How does a binder grip a surface where oily side chains lie among charges and stretches of bare backbone? Covering the oily parts is favorable, but any polar group buried with them loses water and needs a new partner. That is the problem at this site on a DUF1428 domain-containing protein from Alphaproteobacteria, and our binder is a nanobody. Every structure and binding effect described here is computed, not measured.

The target: MTYVDVFVAAVPHKNKAEYIRHAEAFAKMFKRQGAIAYSEAWGDDVPDGTVTSMPMAVQKTEDEDVVVGWTIWPDKTTRDAGWAAAESDPTMAEFGSTMPFDGKRMIYGGFNQIVSG

The starting nanobody: DVQLVESGGGLVQPGGSLRLSCAASGFTFSDYSLGWFRQAPGKEREFIGAIGPISGATYYAVSEKGRFTISRDNSKNTLYLQMNSLRPEDTAVYYCAAARIFFGTANENNYDYWGQGTLVTVSS

Predicted starting complex, target first:
Amino acid sequence: MTYVDVFVAAVPHKNKAEYIRHAEAFAKMFKRQGAIAYSEAWGDDVPDGTVTSMPMAVQKTEDEDVVVGWTIWPDKTTRDAGWAAAESDPTMAEFGSTMPFDGKRMIYGGFNQIVSG
Amino acid sequence: DVQLVESGGGLVQPGGSLRLSCAASGFTFSDYSLGWFRQAPGKEREFIGAIGPISGATYYAVSEKGRFTISRDNSKNTLYLQMNSLRPEDTAVYYCAAARIFFGTANENNYDYWGQGTLVTVSS
């Protein structure tokens, strides 16, 4: 069963170029680990909401944009092995001392695909 | 109520070894990345190393590689730091910390929970 990881983050406008460099490295790493696809997208038309919203969920400030990303896996077994391998991947070590956004406000989860069209 | 409690600090002679423990409660320990940091008097807190929640992979600050070993025991909710070949410059307060994310763990700002610290003094 196809398995999907999704995350949402708040990323400072000024850090967009540095963020994209990190995102490209993660894309290569997850593809090496067996992901079918890896994608990230920079917020453009993201509603502010009144009860809840993506900006609220990640506590976005005025100096930040919402970023969403997803990784598509052929199954959960491959996804779990890929995450385990990622923990020791050089990409993770190179990312560790600097991070172009506040990781504590990032939200994420793993999902079983239920519909594909 | 989340708690991280370091223990095992104390006075040790140069060249000696010391094992620190960090007992955790109040959260699902096995889901968290765990890190060790230290702060010498008058210095900024510095990253020592971290251990991940999925495979237990470790990574260390370059300067500490080879002397220090991080491990975790999920059945005891305990994180460990084995320190060998200790030097006077290793004198510091040592902190354990826990983070929900599995990347960027060298950045102290990504940690959700912190211990109170345990003092290690390396002196003859």

Numbering runs sequentially along each chain, following no antibody scheme. The nanobody meets the target through its CDR2 and CDR3 loops, and each trial edits the running best, initially this starting design.

## Trial 1: I101Y

In CDR3, I101 rests against target G103. Does I101Y strengthen or weaken the predicted complex? It weakens it greatly, so isoleucine stays. The variant cannot be placed reliably on the target, leaving no contacts to interpret. One possibility is that tyrosine's hydroxyl finds no partner here.

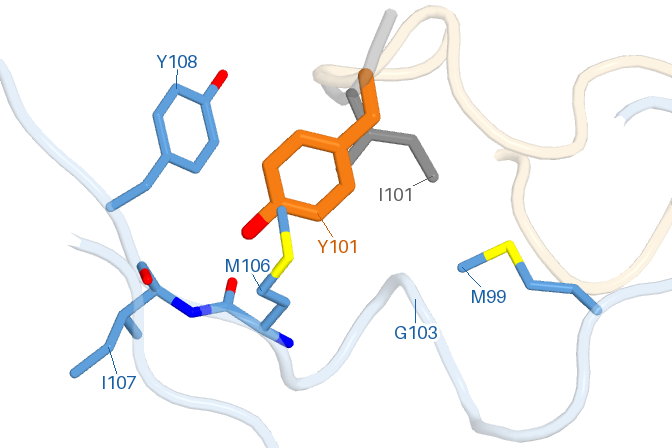
I101Y is laid onto the earlier design's pose near target M99, G103, M106 and Y108, with the old side chain gray, the new one orange and target residues blue. Each close-up shows one of several predicted models, with close polar atoms joined by dashes; the description keeps to bonds found in a majority of the models.

## Trial 2: P53N

P53, in CDR2, only grazes target E87. Does the P53N variant lose affinity? No, predicted affinity is preserved, and the running best stands. N53 makes a backbone hydrogen bond with target E87, but that may merely repay the loss of proline's rigidity.

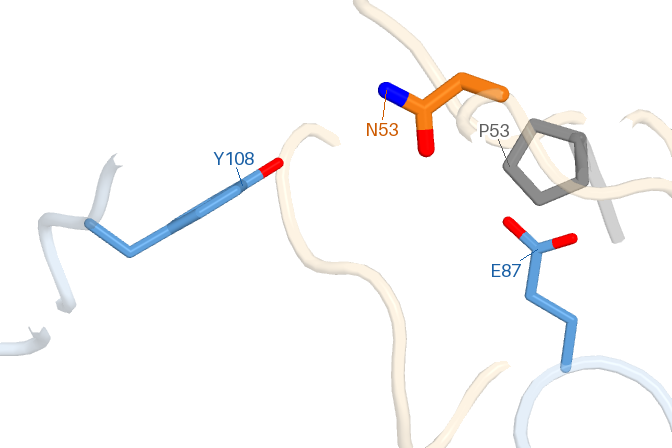
P53N is shown with target E87 and Y108.

## Trial 3: G52D

Next door, G52 also has only a glancing contact with target E87. Does G52D reduce affinity? Yes, computed affinity falls sharply, and glycine remains. No dependable pose emerges, so we can only infer that aspartate crowds the loop or is repelled by the nearby glutamate.

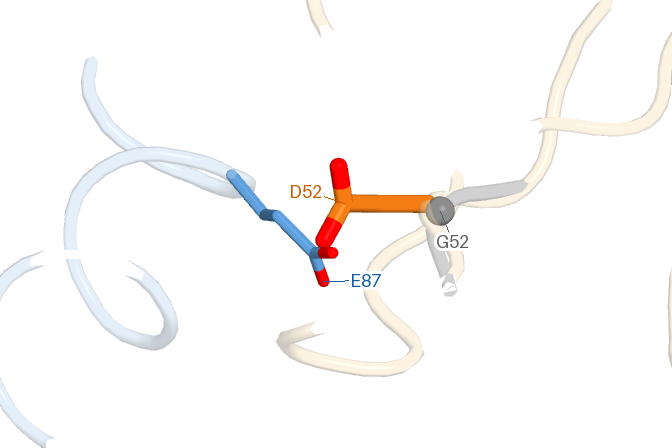
G52D is laid onto the earlier design's pose beside target E87.

## Trial 4: T105V

T105, in CDR3, brushes target G96. With T105V, which swaps a hydroxyl for a methyl, does the binder become less sticky? No, it is predicted to become stickier, and the edit joins the running best. V105 holds no consistent contact with the target, so contacts do not explain the gain. A nonpolar side chain may favor a useful loop shape.

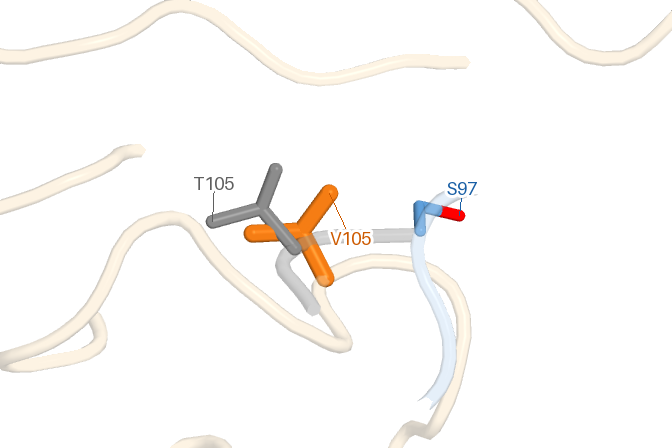
T105V is shown near target S97.

## Trial 5: F103L and Y111L

Within CDR3, F103 nestles against target M92 and M99, while Y111 scarcely reaches target K104. Do F103L and Y111L together strengthen or weaken the modelled complex? They weaken it considerably, and neither is kept.

L103 meets target M92 and F95 but no longer M99, and L111 makes a backbone hydrogen bond with target K104. Methionines pack well around aromatic rings, so losing F103 is a plausible cause, though the pair does not isolate it.

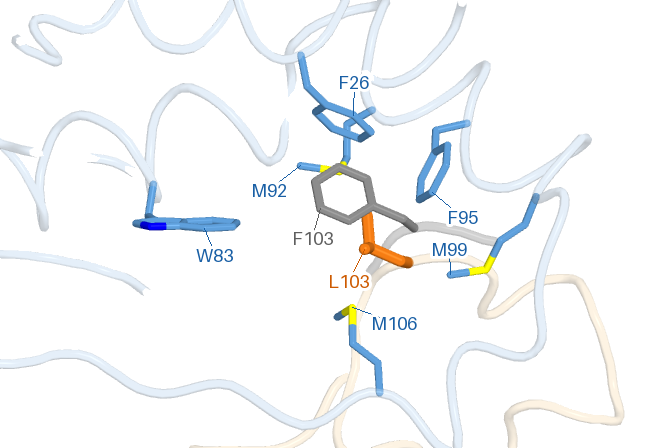
F103L is shown among target F26, M92, F95 and M99.

## Trial 6: I54T and S55M

In CDR2, I54 lies against target W83, A84 and E87. Both it and S55 make backbone hydrogen bonds to that glutamate, and the serine hydroxyl bonds to it too. Does the variant with I54T and S55M lose affinity? Yes, much of the predicted affinity is lost, and both edits are dropped.

The backbone bonds survive, but T54 packs against target A84 alone, and M55 leans on target A84 and E87 without a side-chain hydrogen bond. Uncovering the tryptophan may be costly, although either edit could be responsible.

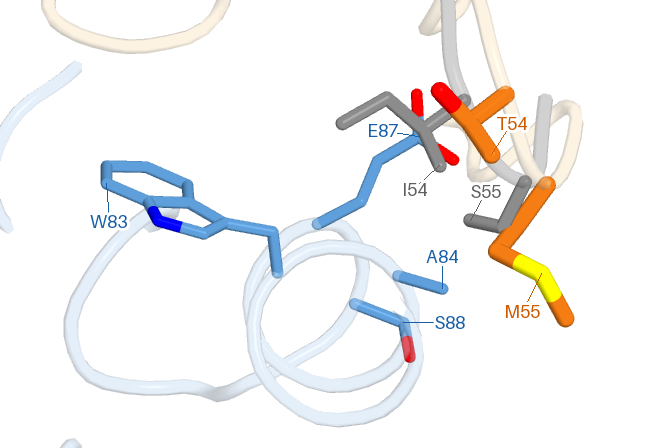
I54T and S55M are shown with target W83, A84, E87 and S88.

## Trial 7: V105S

V105 has no lasting contact with the target. Does V105S reduce the binder's affinity? Yes, predicted affinity decreases, so valine stays.

S105 gains a hydrogen bond to the backbone of target G96, yet binder I54 and F102 both lose their packing against target E87. Serine and threonine each fare worse than valine, suggesting that a hydroxyl here shifts how the binder sits. A new hydrogen bond need not be a net gain.

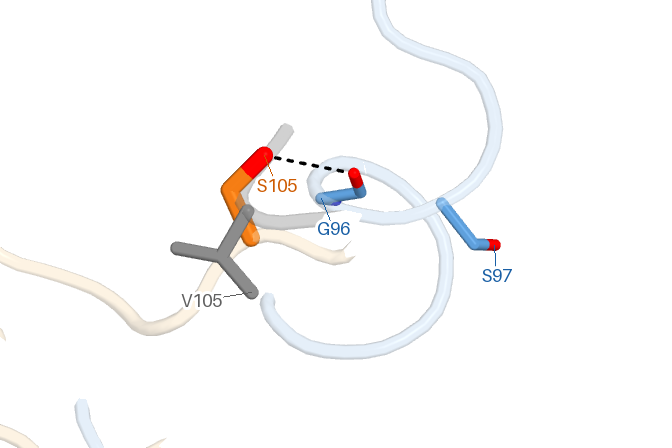
V105S is shown beside target G96 and S97.

## Trial 8: Y59A

Y59, in CDR2, skims target A93 and S97. With Y59A, does the binder become less sticky? Yes, far less sticky in the prediction, and tyrosine is retained.

A59 has no stable target contact, while binder Y111 picks up a backbone hydrogen bond with target K104. These changes hardly account for so large a loss. Perhaps the ring shields the rim of the interface or supports the neighboring loop.

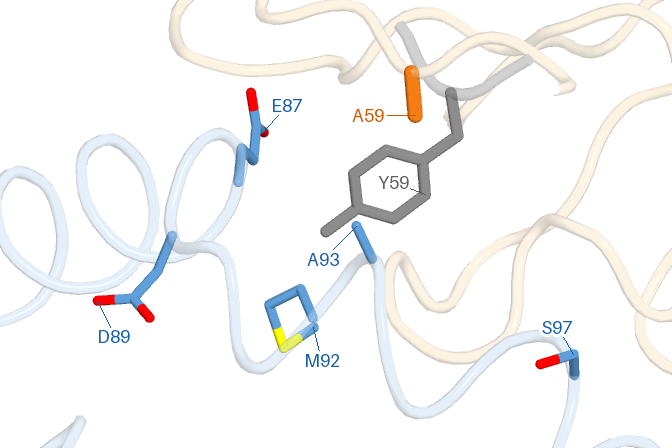
Y59A is shown with target E87, M92, A93 and S97.

## Trial 9: Y111H

Y111 sits at the edge of the interface, just reaching target K104. Does Y111H strengthen or weaken the computed complex? It strengthens it, and histidine is carried forward.

H111 touches that lysine just as lightly, but binder I101 gains packing against target M106. The benefit may therefore be indirect, through the way CDR3 settles.

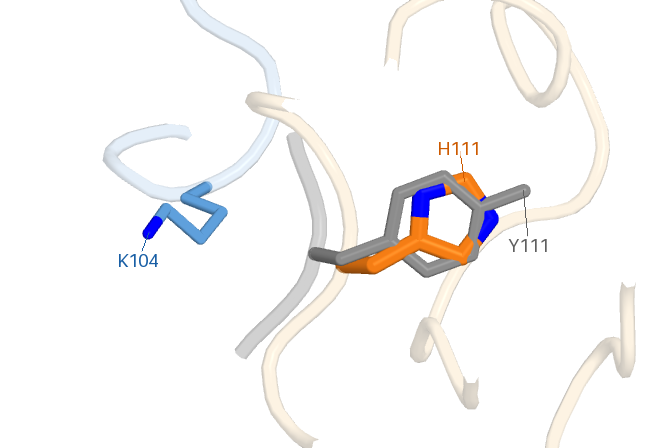
Y111H is shown next to target K104.

## Trial 10: I101F

I101 now rests on target M106 and Y108. Does the I101F variant lose affinity? No, modelled affinity is about the same, and the running best is unchanged.

Binder F101 keeps only the methionine contact. Elsewhere, Y59 packs against target G96, while A106 and N109 make backbone hydrogen bonds with target G96 and K104, respectively. Gains and losses may cancel. Since a ring is tolerated, tyrosine's hydroxyl looks the likelier explanation for trial 1.

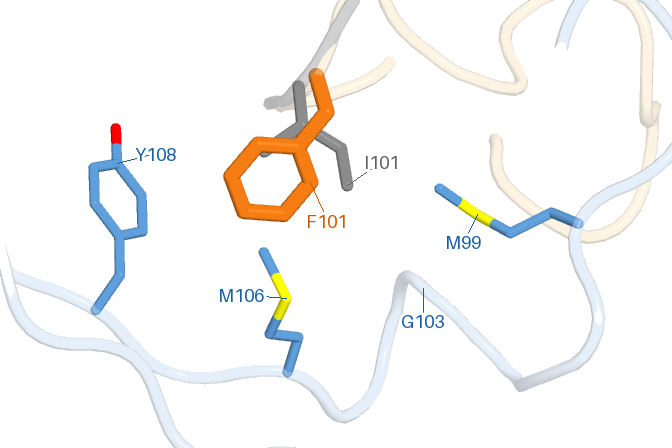
I101F is shown with target M99, G103, M106 and Y108.

## Trial 11: N110Q

N110, in CDR3, hydrogen-bonds to the backbone of target G103. Does lengthening it through N110Q reduce affinity? No, predicted affinity seems steady, and the edit is not adopted.

Q110 keeps that bond, reaches the backbone of target F101 and lies against target M99. Binder I101 also meets that methionine, and the backbone bonds from binder A106 and N109 appear again. The cost of ordering a longer side chain may offset these additions.

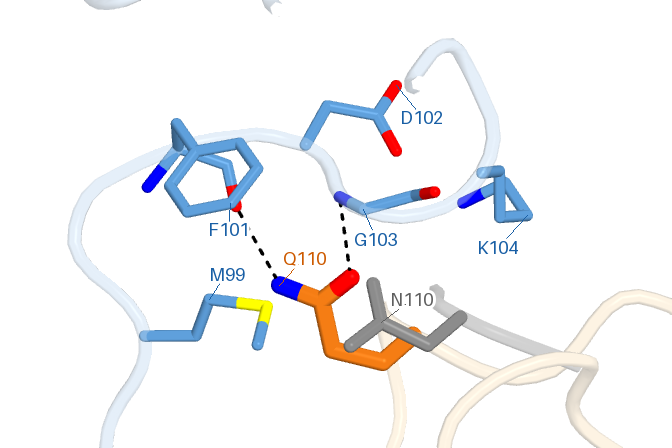
N110Q is shown with target M99, F101 and G103.

## Trial 12: A57Y and I101S

A57, in CDR2, fits against target E87 and S88, and I101 against target M106 and Y108. With A57Y and I101S, does the binder become less sticky? Yes, it is predicted to be much less sticky, and both edits are discarded.

There is no trustworthy pose to inspect. Tyrosine may be too bulky for alanine's place, serine may give up needed nonpolar contact, or both.

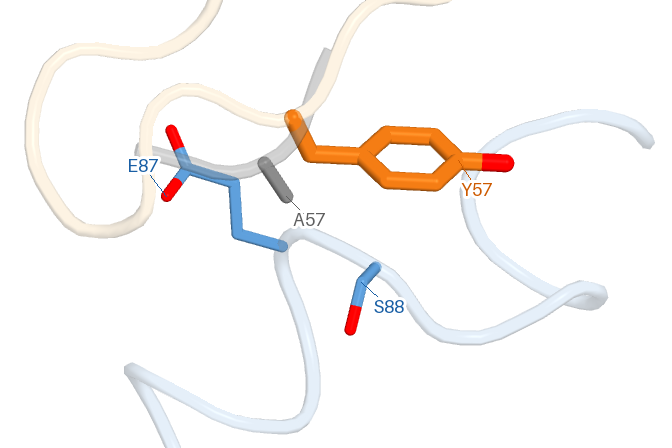
A57Y is shown beside target E87 and S88.

## Trial 13: I101F and N110Q

I101 still contacts target M106 and Y108, and N110 still bonds to target G103. Do I101F and N110Q together strengthen or weaken the predicted complex? They strengthen it, and both enter the running best.

Binder F101 now spans target G103, M106 and Y108. Q110 rests on target M99 and bonds to the backbone of target F101 and G103. Target G96 gains packing from Y59 and backbone-to-backbone bonds with V105 and A106. Neither edit helps alone, so they appear to cooperate, perhaps by seating CDR3 more closely along the target's loop.

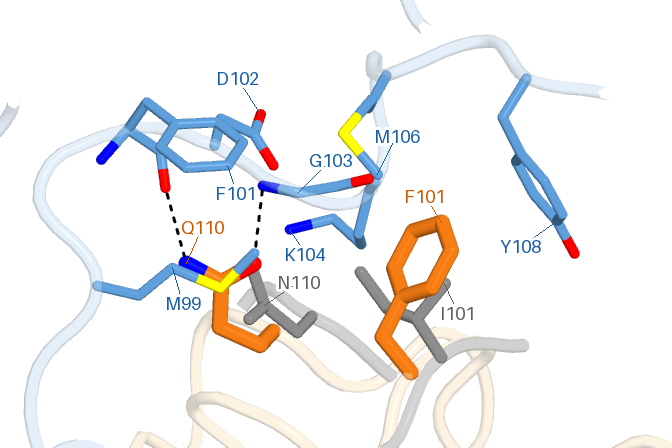
N110Q and I101F are shown with target M99, F101, G103, M106 and Y108.

## Trial 14: S55A

S55 touches target A84 and bonds to target E87 through both hydroxyl and backbone. Does the S55A variant lose affinity? No, computed affinity holds, though without a gain serine stays.

A55 keeps the packing and the backbone bond. Binder G56 and A57 add backbone bonds to target E87, while I54 stops packing against it. The hydroxyl seems dispensable, possibly because the backbone can satisfy the glutamate.

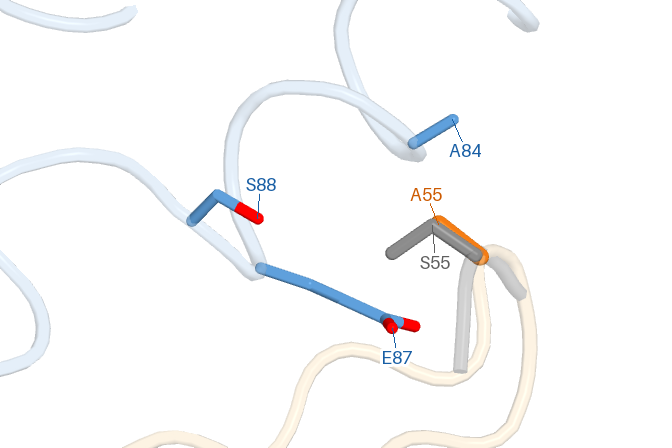
S55A is shown with target A84, E87 and S88.

## Trial 15: P53N and D112E

P53 lightly touches target E87, and D112, in CDR3, lies against target K104. Do P53N and D112E reduce affinity? No, predicted affinity seems unchanged, and neither is carried forward.

N53 and binder G56 gain backbone bonds to target E87, and E112 still lies against the lysine. With P53N already neutral alone, the acid's length probably matters little.

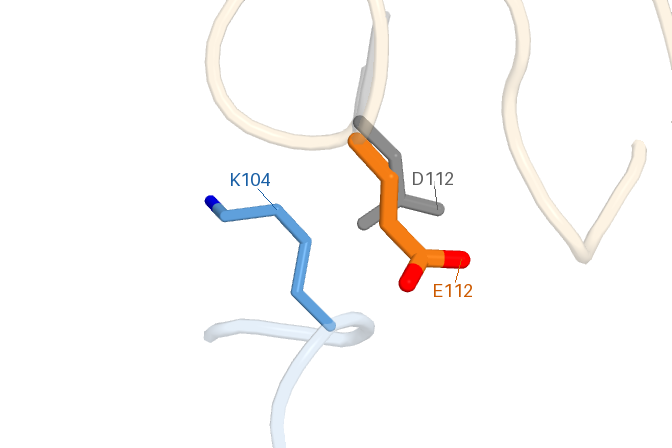
D112E is shown beside target K104.

## Trial 16: A106Y and H111E

A106 pairs its backbone with that of target G96 and touches target S97, while H111 grazes target K104. With A106Y and H111E, does the binder become less sticky? Yes, far less sticky by prediction, so the running best stands.

Y106 packs against target A93 and G96 but loses the backbone bond, and E111 hardly engages the lysine despite its opposite charge. Y59 loses target G96, R100 its bond to target M106, and F102 its contact with target E87. New contacts from binder G56, F102 and F103 to target E87, W83 and F95, respectively, do not compensate. The bulky tyrosine may pry the backbones apart, but H111E could also contribute.

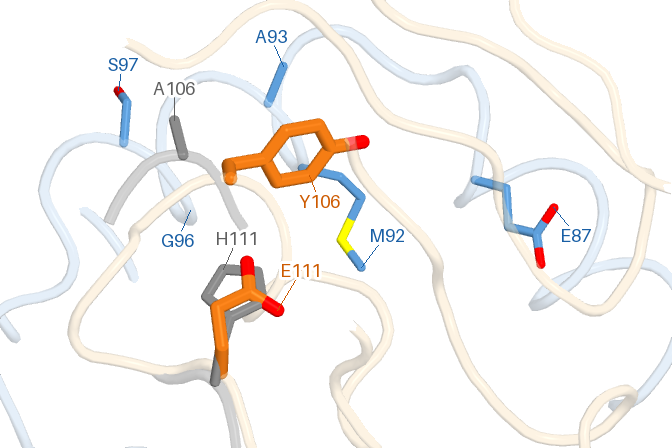
A106Y and H111E are shown in a view that includes target A93, G96 and S97.

## What does this target want?

The overall best carries I101F, T105V, N110Q and Y111H. It is predicted to bind far better than the start, with moderate confidence in its modelled interface.

Its sequence: DVQLVESGGGLVQPGGSLRLSCAASGFTFSDYSLGWFRQAPGKEREFIGAIGPISGATYYAVSEKGRFTISRDNSKNTLYLQMNSLRPEDTAVYYCAAARFFFGVANENQHDYWGQGTLVTVSS

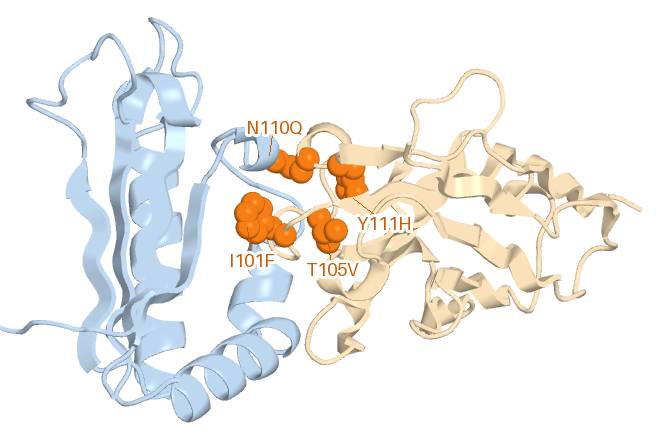
The whole final complex shows the target in pale blue and the binder in pale orange, with side chains that differ from the start as orange spheres.

In CDR2, the predictions favor backbone hydrogen bonds to target E87, with glycine at 52 and tyrosine at 59. A hydrophobic residue at 54 against target W83 and a small one at 57 also look preferable, though that evidence comes from paired edits. Positions 53 and 55 tolerate asparagine and alanine, respectively.

In CDR3, they favor phenylalanines at 101 to 103 across target M92, M99 and M106, with the ring at 101 paying off alongside a glutamine at 110 that reaches the target's backbone. Binder G104, V105 and A106 pair their backbone with target F95 and G96, an arrangement that seems to suit a nonpolar residue at 105 and a small one at 106. Near target K104, histidine is preferred to tyrosine at 111, and either acid appears acceptable at 112.

The predictions argue against aspartate at 52, alanine at 59, tyrosine at 101 and a hydroxyl at 105. Less certainly, they discourage adding bulk at 57 or 106 and shrinking the hydrophobic side chains at 54, 101 or 103.